The starting design is a 94-residue helical minibinder against a DUF4398 domain-containing protein from a Calditrichota bacterium. All structures and binding outcomes here are computer predictions, not measurements.

Target: MKRFYGSRGRWLLLLGALFLGGCQLSQTQPGPWVPVLENASFHFLNDAVNRSVMQVEETREMLHSGESGKAGEVLDEALLSLLKLQHYYLPVTEARQLIYDADRLYYLKASSETLEKLLAAKEKLIEVSNHNGEGVKKSVKEAILMIEDLQVAIESNPAIVAEKFRAVGERINLMAIKGELILGSGVLPEDD

Starting design: DEFDRLFAFENEEEERERDFNVVLYHSMRSFFKENPDATRAEALEYVKKAYRETKRLFPKVRKDEKLKKSMRKYFRRLWRKLDAKQEKRKARRR

Predicted complex (target, then binder):
């Protein structure tokens, strides 16, 4: 994370400052395979953890006041949320990071490392499939097929690799967004 | 249970429509959380942009009037909450 920098004469630093100012603007833009949605979901994760902590605290208070049945219900809700975090959201976001890393590595012409990251992303998605129901298993199967299609393109058709990275990125972001809605108590408003 | 509803679909068309609405609602909700002082006009302009970008991600979704109805419903709900929070903040500041 830390970068070493060397200092030069002051007039050279003044010329360099103009280019550095421009670079900061680009860090807030979505990448070519990132959907229109904001990808800064760390606040979501923090909110989900804080909600579970509050539910555990509420459970403890209810036990002290003799409301053990209600306490059990609140604790079950917290546990379900934490299990979805552990077995769905975190491995989905890890797969997303690995796909992002693979995209960067491909740009840097590190093809063997690119394929290694894509393999690791598939392994994370298999973990998701193993711990969740049939709808999630279907979504994982589709995502894995798209990653395999990307791996083939990397080896045999470079012209479509960027398009395939975008498709995979959009798929994994959709999976992450679905997790964020459920864990964030964000239920789609009913059509009626 | 609600988690399963986000993944349980009878056909690909229903799946694409639900996924469209998932992306759209999340985008709108994220904007309102990150922009607590947005005016109604600013929020509406963002929602129109989010709708266009979501359409770009889902080019096969064709039920434009139904999707716009959902978009307006989501906007009303999210704006009502944001407006109420803004009024509470004004009251506390004196």
């Amino acid at each position: 994370m830390k970068r070493f920098y060397g200092s030069r004469g002051r007039w050279l630093l003044l010329l360099g400052a103009l280019f550095l100012g421009g670079c900061q603007l680009s860090q807030t833009q979505p990448g070519p395979w990132v959907p229109v949605l904001e990808n800064a979901s760390f606040h979501f994760l923090n909110d989900a953890v804080n909600r579970s902590v509050m539910q555990v605290e509420e459970t403890r208070e209810m036990l002290h006041s003799g409301e053990s049945g209600k306490a059990g219900e609140v604790l079950d809700e917290a546990l379900l949320s934490l299990l979805k975090l552990q077995h769905y959201y975190l491995p989905v976001t890890e797969a997303r990071q690995l796909i992002y890393d693979a995209d960067r590595l491909y740009y840097l012409k590190a093809s063997s490392e690119t394929l290694e990251k894509l393999l690791a992303a598939k392994e994370k998605l298999i973990e998701v499939s193993n711990h969740n129901g049939e709808g999630v298993k279907k979504s994982v199967k589709e995502a894995i097929l798209m990653i395999e299609d990307l791996q083939v393109a990397i080896e045999s058709n470079p012209a479509i690799v960027a398009e395939k990275f975008r498709a995979v990125g959009e798929r994994i972001n959709l999976m992450a967004i679905k997790g964020e809605l459920i864990l964030g108590s964000g239920v789609l408003p009913e059509d009626d | 249970d609600e988690f399963d509803r986000l993944f349980a679909f009878e056909n690909e068309e229903e799946e694409r429509e639900r996924d469209f609405n998932v992306v759209l609602y999340h985008s709108m909700r994220s904007f309102f959380k990150e922009n607590p002082d947005a005016t109604r006009a600013e929020a509406l302009e963002y929602v129109k942009k989010a709708y266009r970008e979501t359409k770009r991600l889902f080019p096969k979704v064709r039920k434009d009037e139904k999707l716009k109805k959902s978009m307006r419903k989501y906007f009303r709900r999210l704006w009502r909450k944001l407006d109420a929070k803004q009024e509470k903040r004004k009251a506390r500041r004196r």

On the binder's first helix, F3, L6 and F7 sit against a largely nonpolar target patch including Y88, V136, I182 and the stem of K178. The second helix lays V22, Y25 and H26 along target L181, while D19 and K33 form salt bridges with target K178 and D47. From the fourth helix, K73, Y74 and R77 meet the target's C-terminal tail around P189. Edits always refer to binder residues.

## Candidate 1: E53W and K73H

Following E53W and K73H, the complex shows essentially unchanged predicted binding. On the third helix, E53 only grazes target V36, whereas the tryptophan rests against target W33. H73 keeps the lysine's hydrogen bond to the backbone of target E190 but loses its contact with P189 and salt bridge to D191. The binder shifts, and gains may offset losses. The starting design remains the working design.

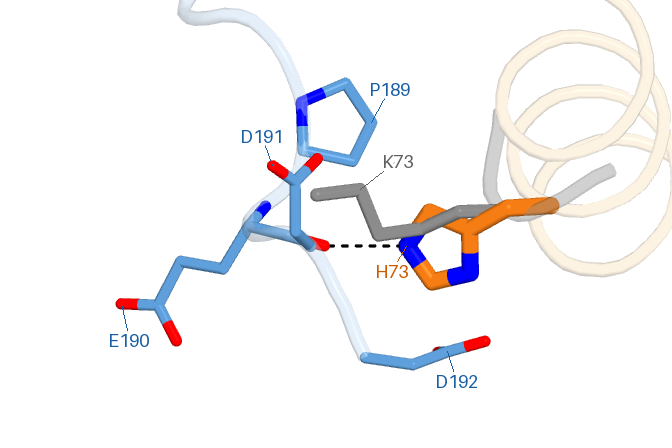
K73H beside target P189, E190, D191 and D192, with the old side chain gray, the new one orange and target residues blue. Each close-up shows one of several predicted models, with close polar atoms joined by dashes; only those that persist from model to model count as bonds in the text.

## Candidate 2: K73D

For the K73D variant, we'd expect weaker binding than the working design's. No reliable placement emerges, so the new contacts are unknown. Repulsion is a reasonable guess: aspartate brings negative charge toward the target's acidic E190, D191 and D192, where lysine offers a complementary charge. The edit is dropped.

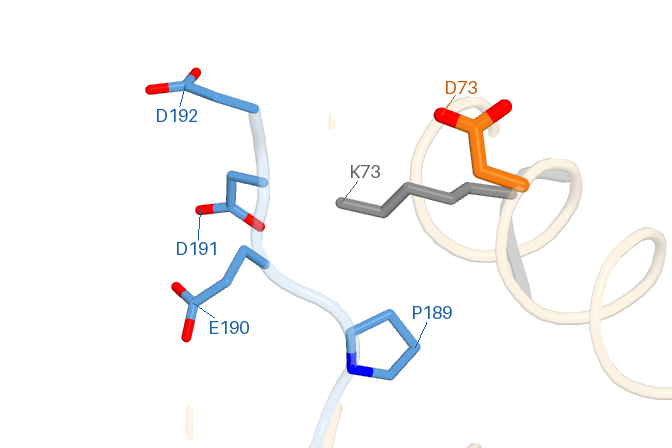
K73D laid onto the earlier design's pose, near target P189 through D192.

## Candidate 3: D4E

When you put D4E into the binder, predicted affinity rises. D4, on the first helix, has no consistent partner, but glutamate lightly touches target G133 through V136. Its extra methylene probably lets the same charge reach the start of that target helix, where exposed backbone NH groups can suit a carboxylate. The pose also adjusts, bringing binder R29 against target G184. This becomes the working design.

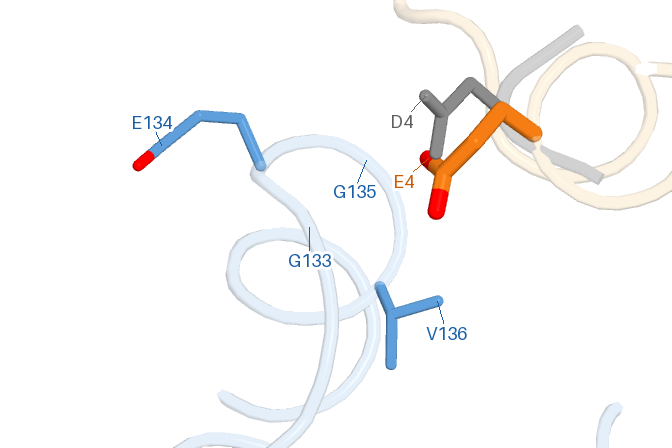
D4E beside target G133 through V136, with the old binder laid onto the new pose.

## Candidate 4: E4R and L6R

Following E4R and L6R, predicted binding is severely impaired, and the binder has no dependable pose. E4R reverses the charge beside target G133 through V136. L6R puts a charged group where leucine nestles against target I182, L188 and the positively charged K178. Either could be disruptive, and their effects can't be separated. Neither is kept.

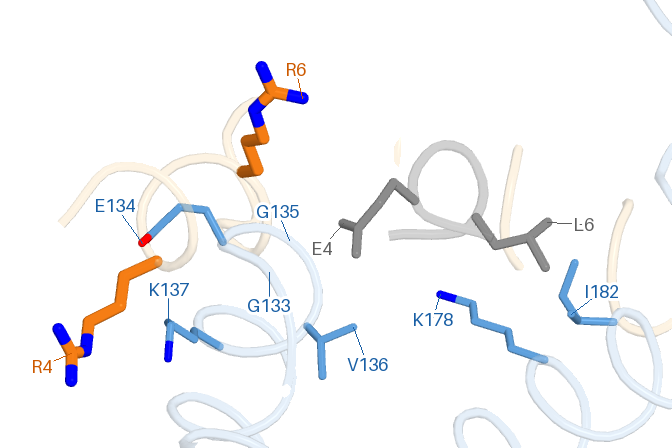
E4R and L6R laid onto the earlier design's pose, near target G133 through K137, K178 and I182.

## Candidate 5: R18Y and L57I

With R18Y and L57I, we'd expect binding to be weaker than the working design's. On the second helix, tyrosine makes fuller contact with target L188 than arginine does, while position 57 on the third helix only brushes target E170 either way. However, the binder moves, L6 loses target L188, and R29 loses target G184. The new contact may come at the expense of existing ones. Both edits are discarded.

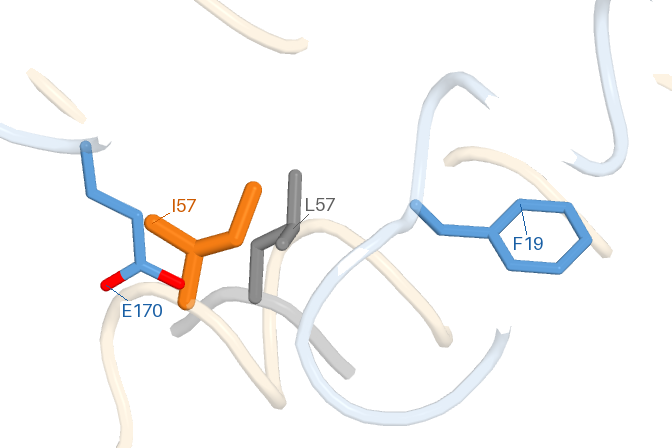
L57I with target F19 and E170.

## Candidate 6: N11S

Put N11S into the binder and predicted affinity holds. Neither small polar residue engages the target steadily from this loop, which probably explains the tolerance. Elsewhere, binder V22 and E34 pick up contacts with target L181 and H43, without evident benefit. The working design keeps N11.

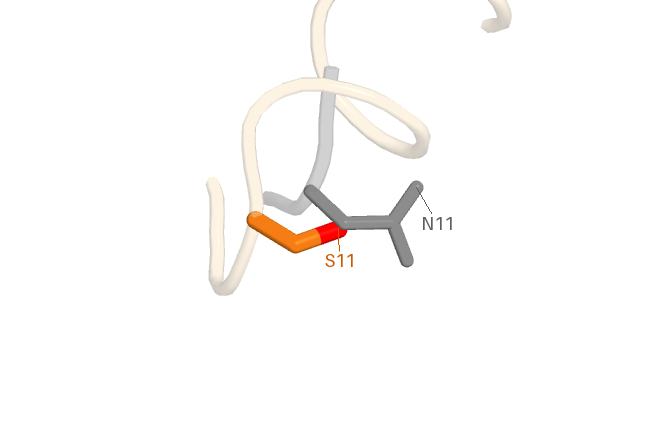
N11S, with no target residue close enough to be drawn.

## Candidate 7: E42Q

Following E42Q, modelled binding is about the same. This removes a charge from the third helix while preserving side-chain size. The pose shifts, but neither residue has a lasting target contact, so the charge appears to matter little here. The edit is not carried forward.

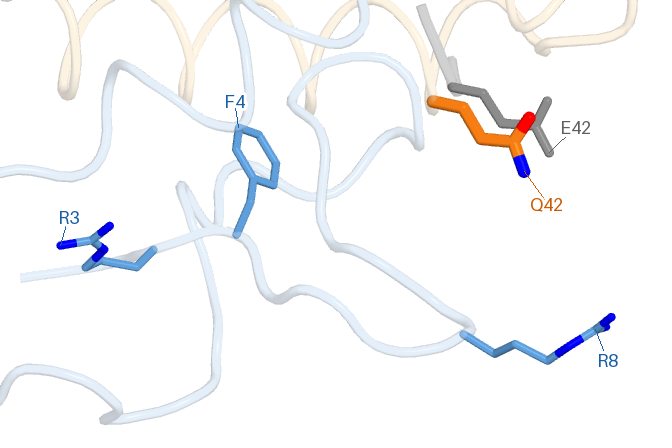
E42Q with target R3, F4 and R8.

## Candidate 8: R29Q

For R29Q, we'd expect stronger binding than the working design's. On the second helix, arginine touches target G184 and hydrogen-bonds to its backbone. Glutamine instead lies against target F44 and L181 and hydrogen-bonds to S185. A shorter, uncharged side chain plausibly fits better beside those nonpolar residues.

As the binder resettles, V22 trades target L188 for L181, Y25 loses L181, and K73 loses its salt bridge to target D191. That bridge therefore looks dispensable. R29Q joins the working design.

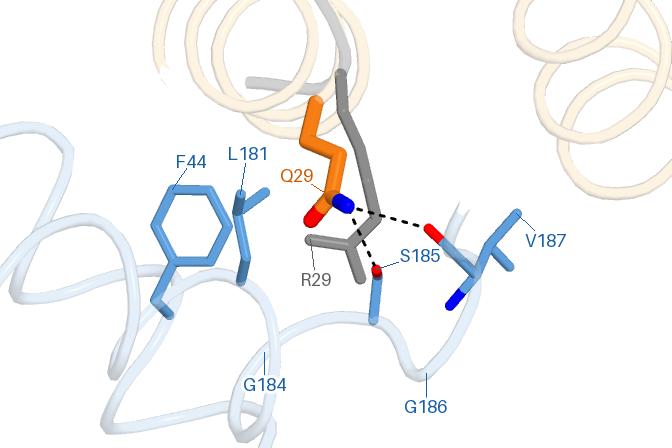
R29Q among target F44, L181 and G184 through V187.

## Candidate 9: L6V and R77Y

When you introduce L6V and R77Y, predicted affinity falls. Valine still contacts target K178 and I182, and adds L188, but lacks leucine's backbone hydrogen bond to K178. On the fourth helix, a glancing contact with target P189 becomes an equally light one with V187. The pose shifts and binder H26 loses target L181, although E4 and Y25 gain contacts. Valine's shorter, branched shape and lower helix propensity may hurt, but R77Y could also be responsible. Both are dropped.

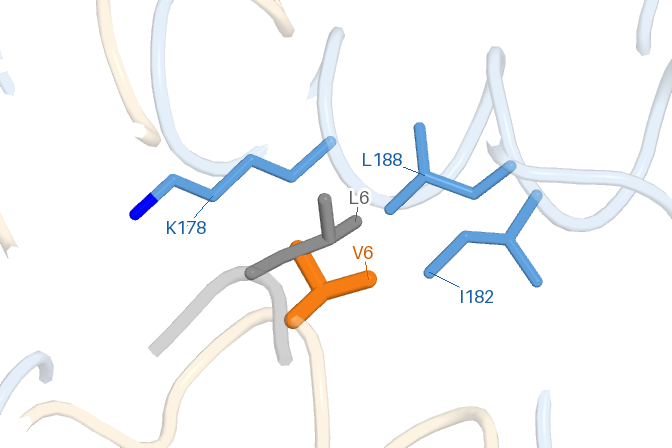
L6V against target K178, I182 and L188.

## Candidate 10: Q29L and K73R

Following Q29L and K73R, the complex shows improved predicted binding. Leucine keeps the contact with target F44 while giving up L181 and the hydrogen bond to S185. K73 by now only skims target E190 and D192, whereas arginine forms a salt bridge with D192 in the adjusted pose. Leucine suits an aromatic neighbor and arginine suits an acidic tail, so either or both may help. The pair enters the working design.

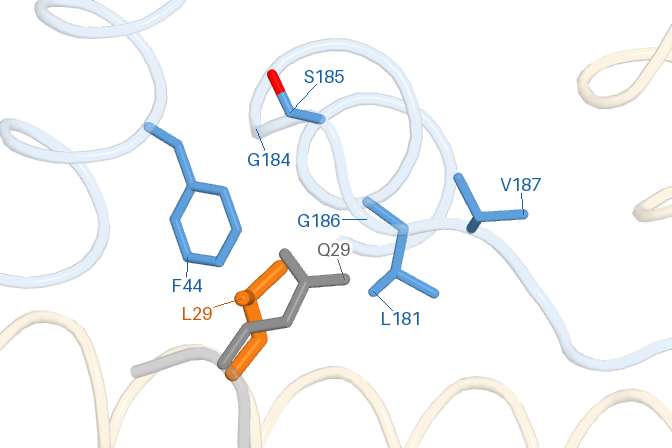
Q29L among target F44, L181 and G184 through V187.

## Candidate 11: F9E

For the F9E variant, expected binding is on par with the working design's. This loop residue goes from grazing target K138 to resting against it, but no salt bridge appears despite the opposite charges. The accompanying shift relieves the like-charge pairing of binder E15 with target E142 and creates another between binder R18 and target K178. These changes may roughly cancel. F9 stays.

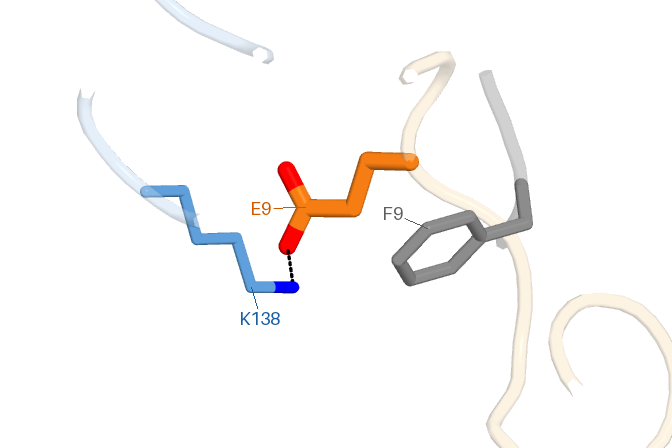
F9E beside target K138.

## Candidate 12: E2A and R56K

With E2A and R56K in the binder, predicted affinity holds. Near the N terminus, alanine sits against target V187, replacing glutamate's faint contacts with I182 and G186. Position 56, on the third helix, stays positive and has no regular partner. The binder shifts, with V22 losing target I177 and K178 and K33 losing its hydrogen bond to target G184, perhaps offsetting the small nonpolar gain. Neither edit is kept.

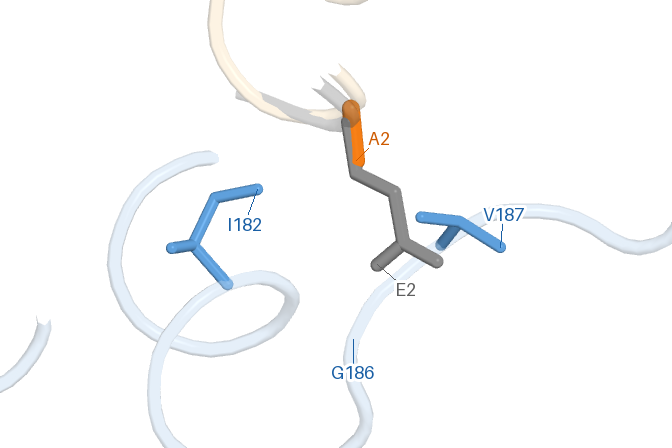
E2A near target I182, G186 and V187.

## Candidate 13: F7K and R56N

Following F7K and R56N, predicted binding is drastically impaired, with no trustworthy pose. F7 normally fits among target Y88, G135, V136, S139 and K178. Lysine removes that aromatic surface and would put a positive charge next to K178. Since R56 has no steady target contact, F7K is the likelier cause, though it isn't tested alone. The working design is unchanged.

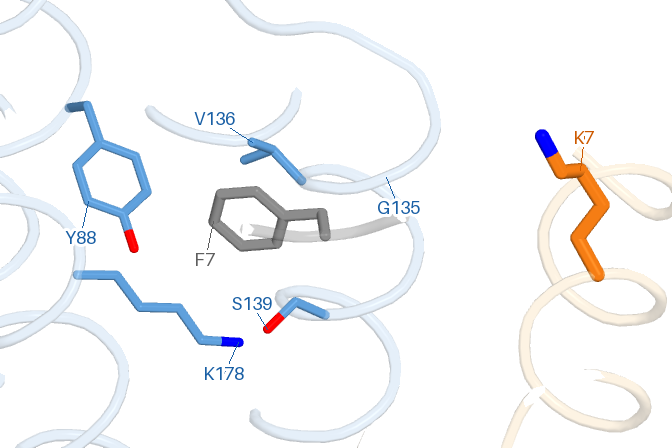
F7K laid onto the earlier design's pose, among target Y88, G135, V136, S139 and K178.

## Candidate 14: R5N and E34D

For R5N with E34D, we'd expect binding comparable to the working design's. N5 loses arginine's slight contacts with target L188 and E190. On the second helix, E34 lies against target H43 and hydrogen-bonds to the backbone of A40, while the shorter aspartate hydrogen-bonds to H43 itself. The pose shifts, and binder R73 gains contacts with target E190 and D191 as others are lost. It looks like an even exchange, and neither edit is retained.

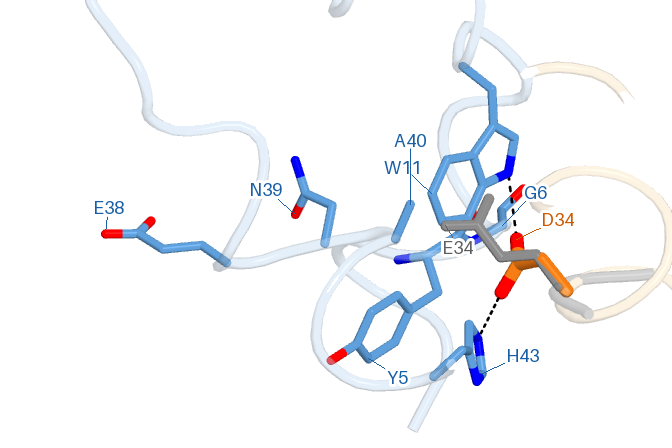
E34D near target N39, A40 and H43.

## Candidate 15: F3L and R56E

When you put in F3L and R56E, predicted affinity rises. Leucine preserves phenylalanine's contacts with target K84, Y88, V136 and I182 and adds K178, so this site apparently doesn't need a ring. E56 meets target W11, whereas arginine has no consistent partner. In the shifted pose, binder L57 also reaches W11, and E4 hydrogen-bonds to the backbone of target V136. Closer seating of the first helix and the added third-helix contacts could both contribute. Both edits join the working design.

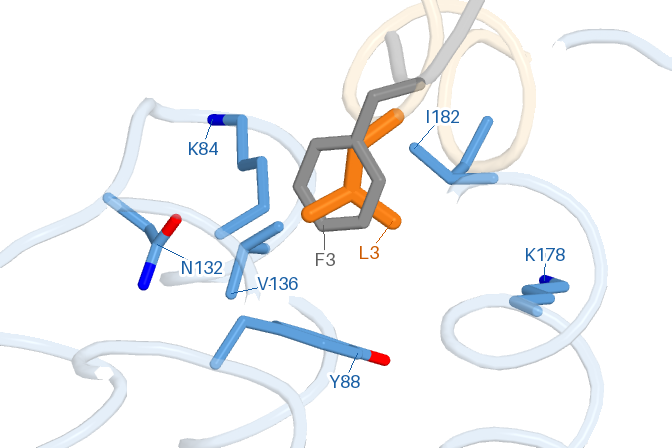
F3L among target K84, Y88, N132, V136, K178 and I182.

## Candidate 16: F31Y

Following F31Y, modelled binding is essentially unchanged. Neither ring maintains a target contact from this second-helix position, so the added hydroxyl has no obvious partner there. Binder L57 loses target W11 at no apparent cost, suggesting that contact is minor. The edit is left out.

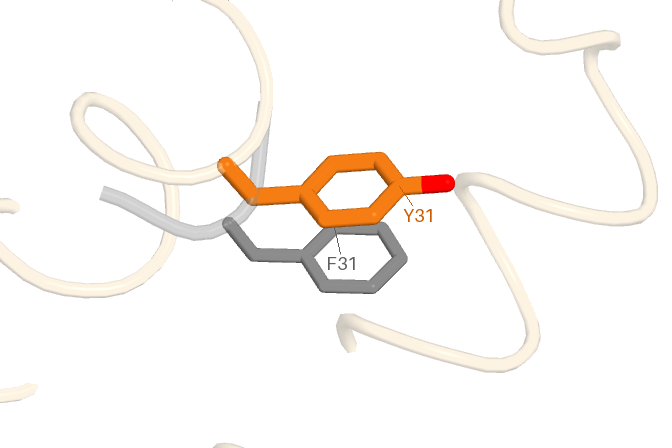
F31Y, with no target residue near enough to be drawn.

## What the target wants

The best design is candidate 15, carrying F3L, D4E, R29L, R56E and K73R. It has a confidently modelled interface and is predicted to bind far better than the start.

Final design: DELERLFAFENEEEERERDFNVVLYHSMLSFFKENPDATRAEALEYVKKAYRETKELFPKVRKDEKLKKSMRRYFRRLWRKLDAKQEKRKARRR

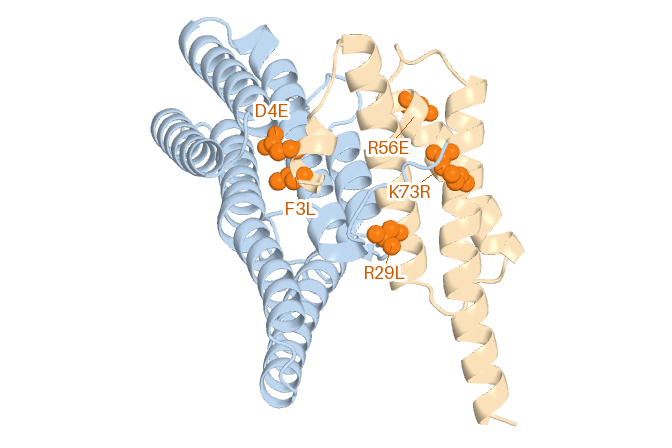
The final complex, with the target pale blue, the binder pale orange and side chains that differ from the start as orange spheres.

The predictions favor a nonpolar first-helix face, with leucines at binder positions 3 and 6 and phenylalanine at 7 covering target Y88, V136, K178 and I182. Beside it, they favor glutamate at 4, long enough to hydrogen-bond to the target backbone at G133, G135 and V136.

On the second helix, they favor uncharged glutamine or leucine at 29, against target F44. Binder V22, Y25 and H26 cover target L181, flanked by the D19 and K33 salt bridges to target K178 and D47, although none of these positions is varied. At the target's tail, binder Y74 and R77 rest against P189, and arginine at 73 complements the acidic end. E56 adds a contact with target W11, of uncertain individual value.

The predictions argue against aspartate at 73 and, from paired edits only, against positive charges at 4, 6 or 7. The R18Y/L57I and L6V/R77Y pairs also fare worse, a reminder that gaining one contact can cost others. The conservative edits tried at 11, 31 and 42, which lack steady target contacts, offer no predicted gain.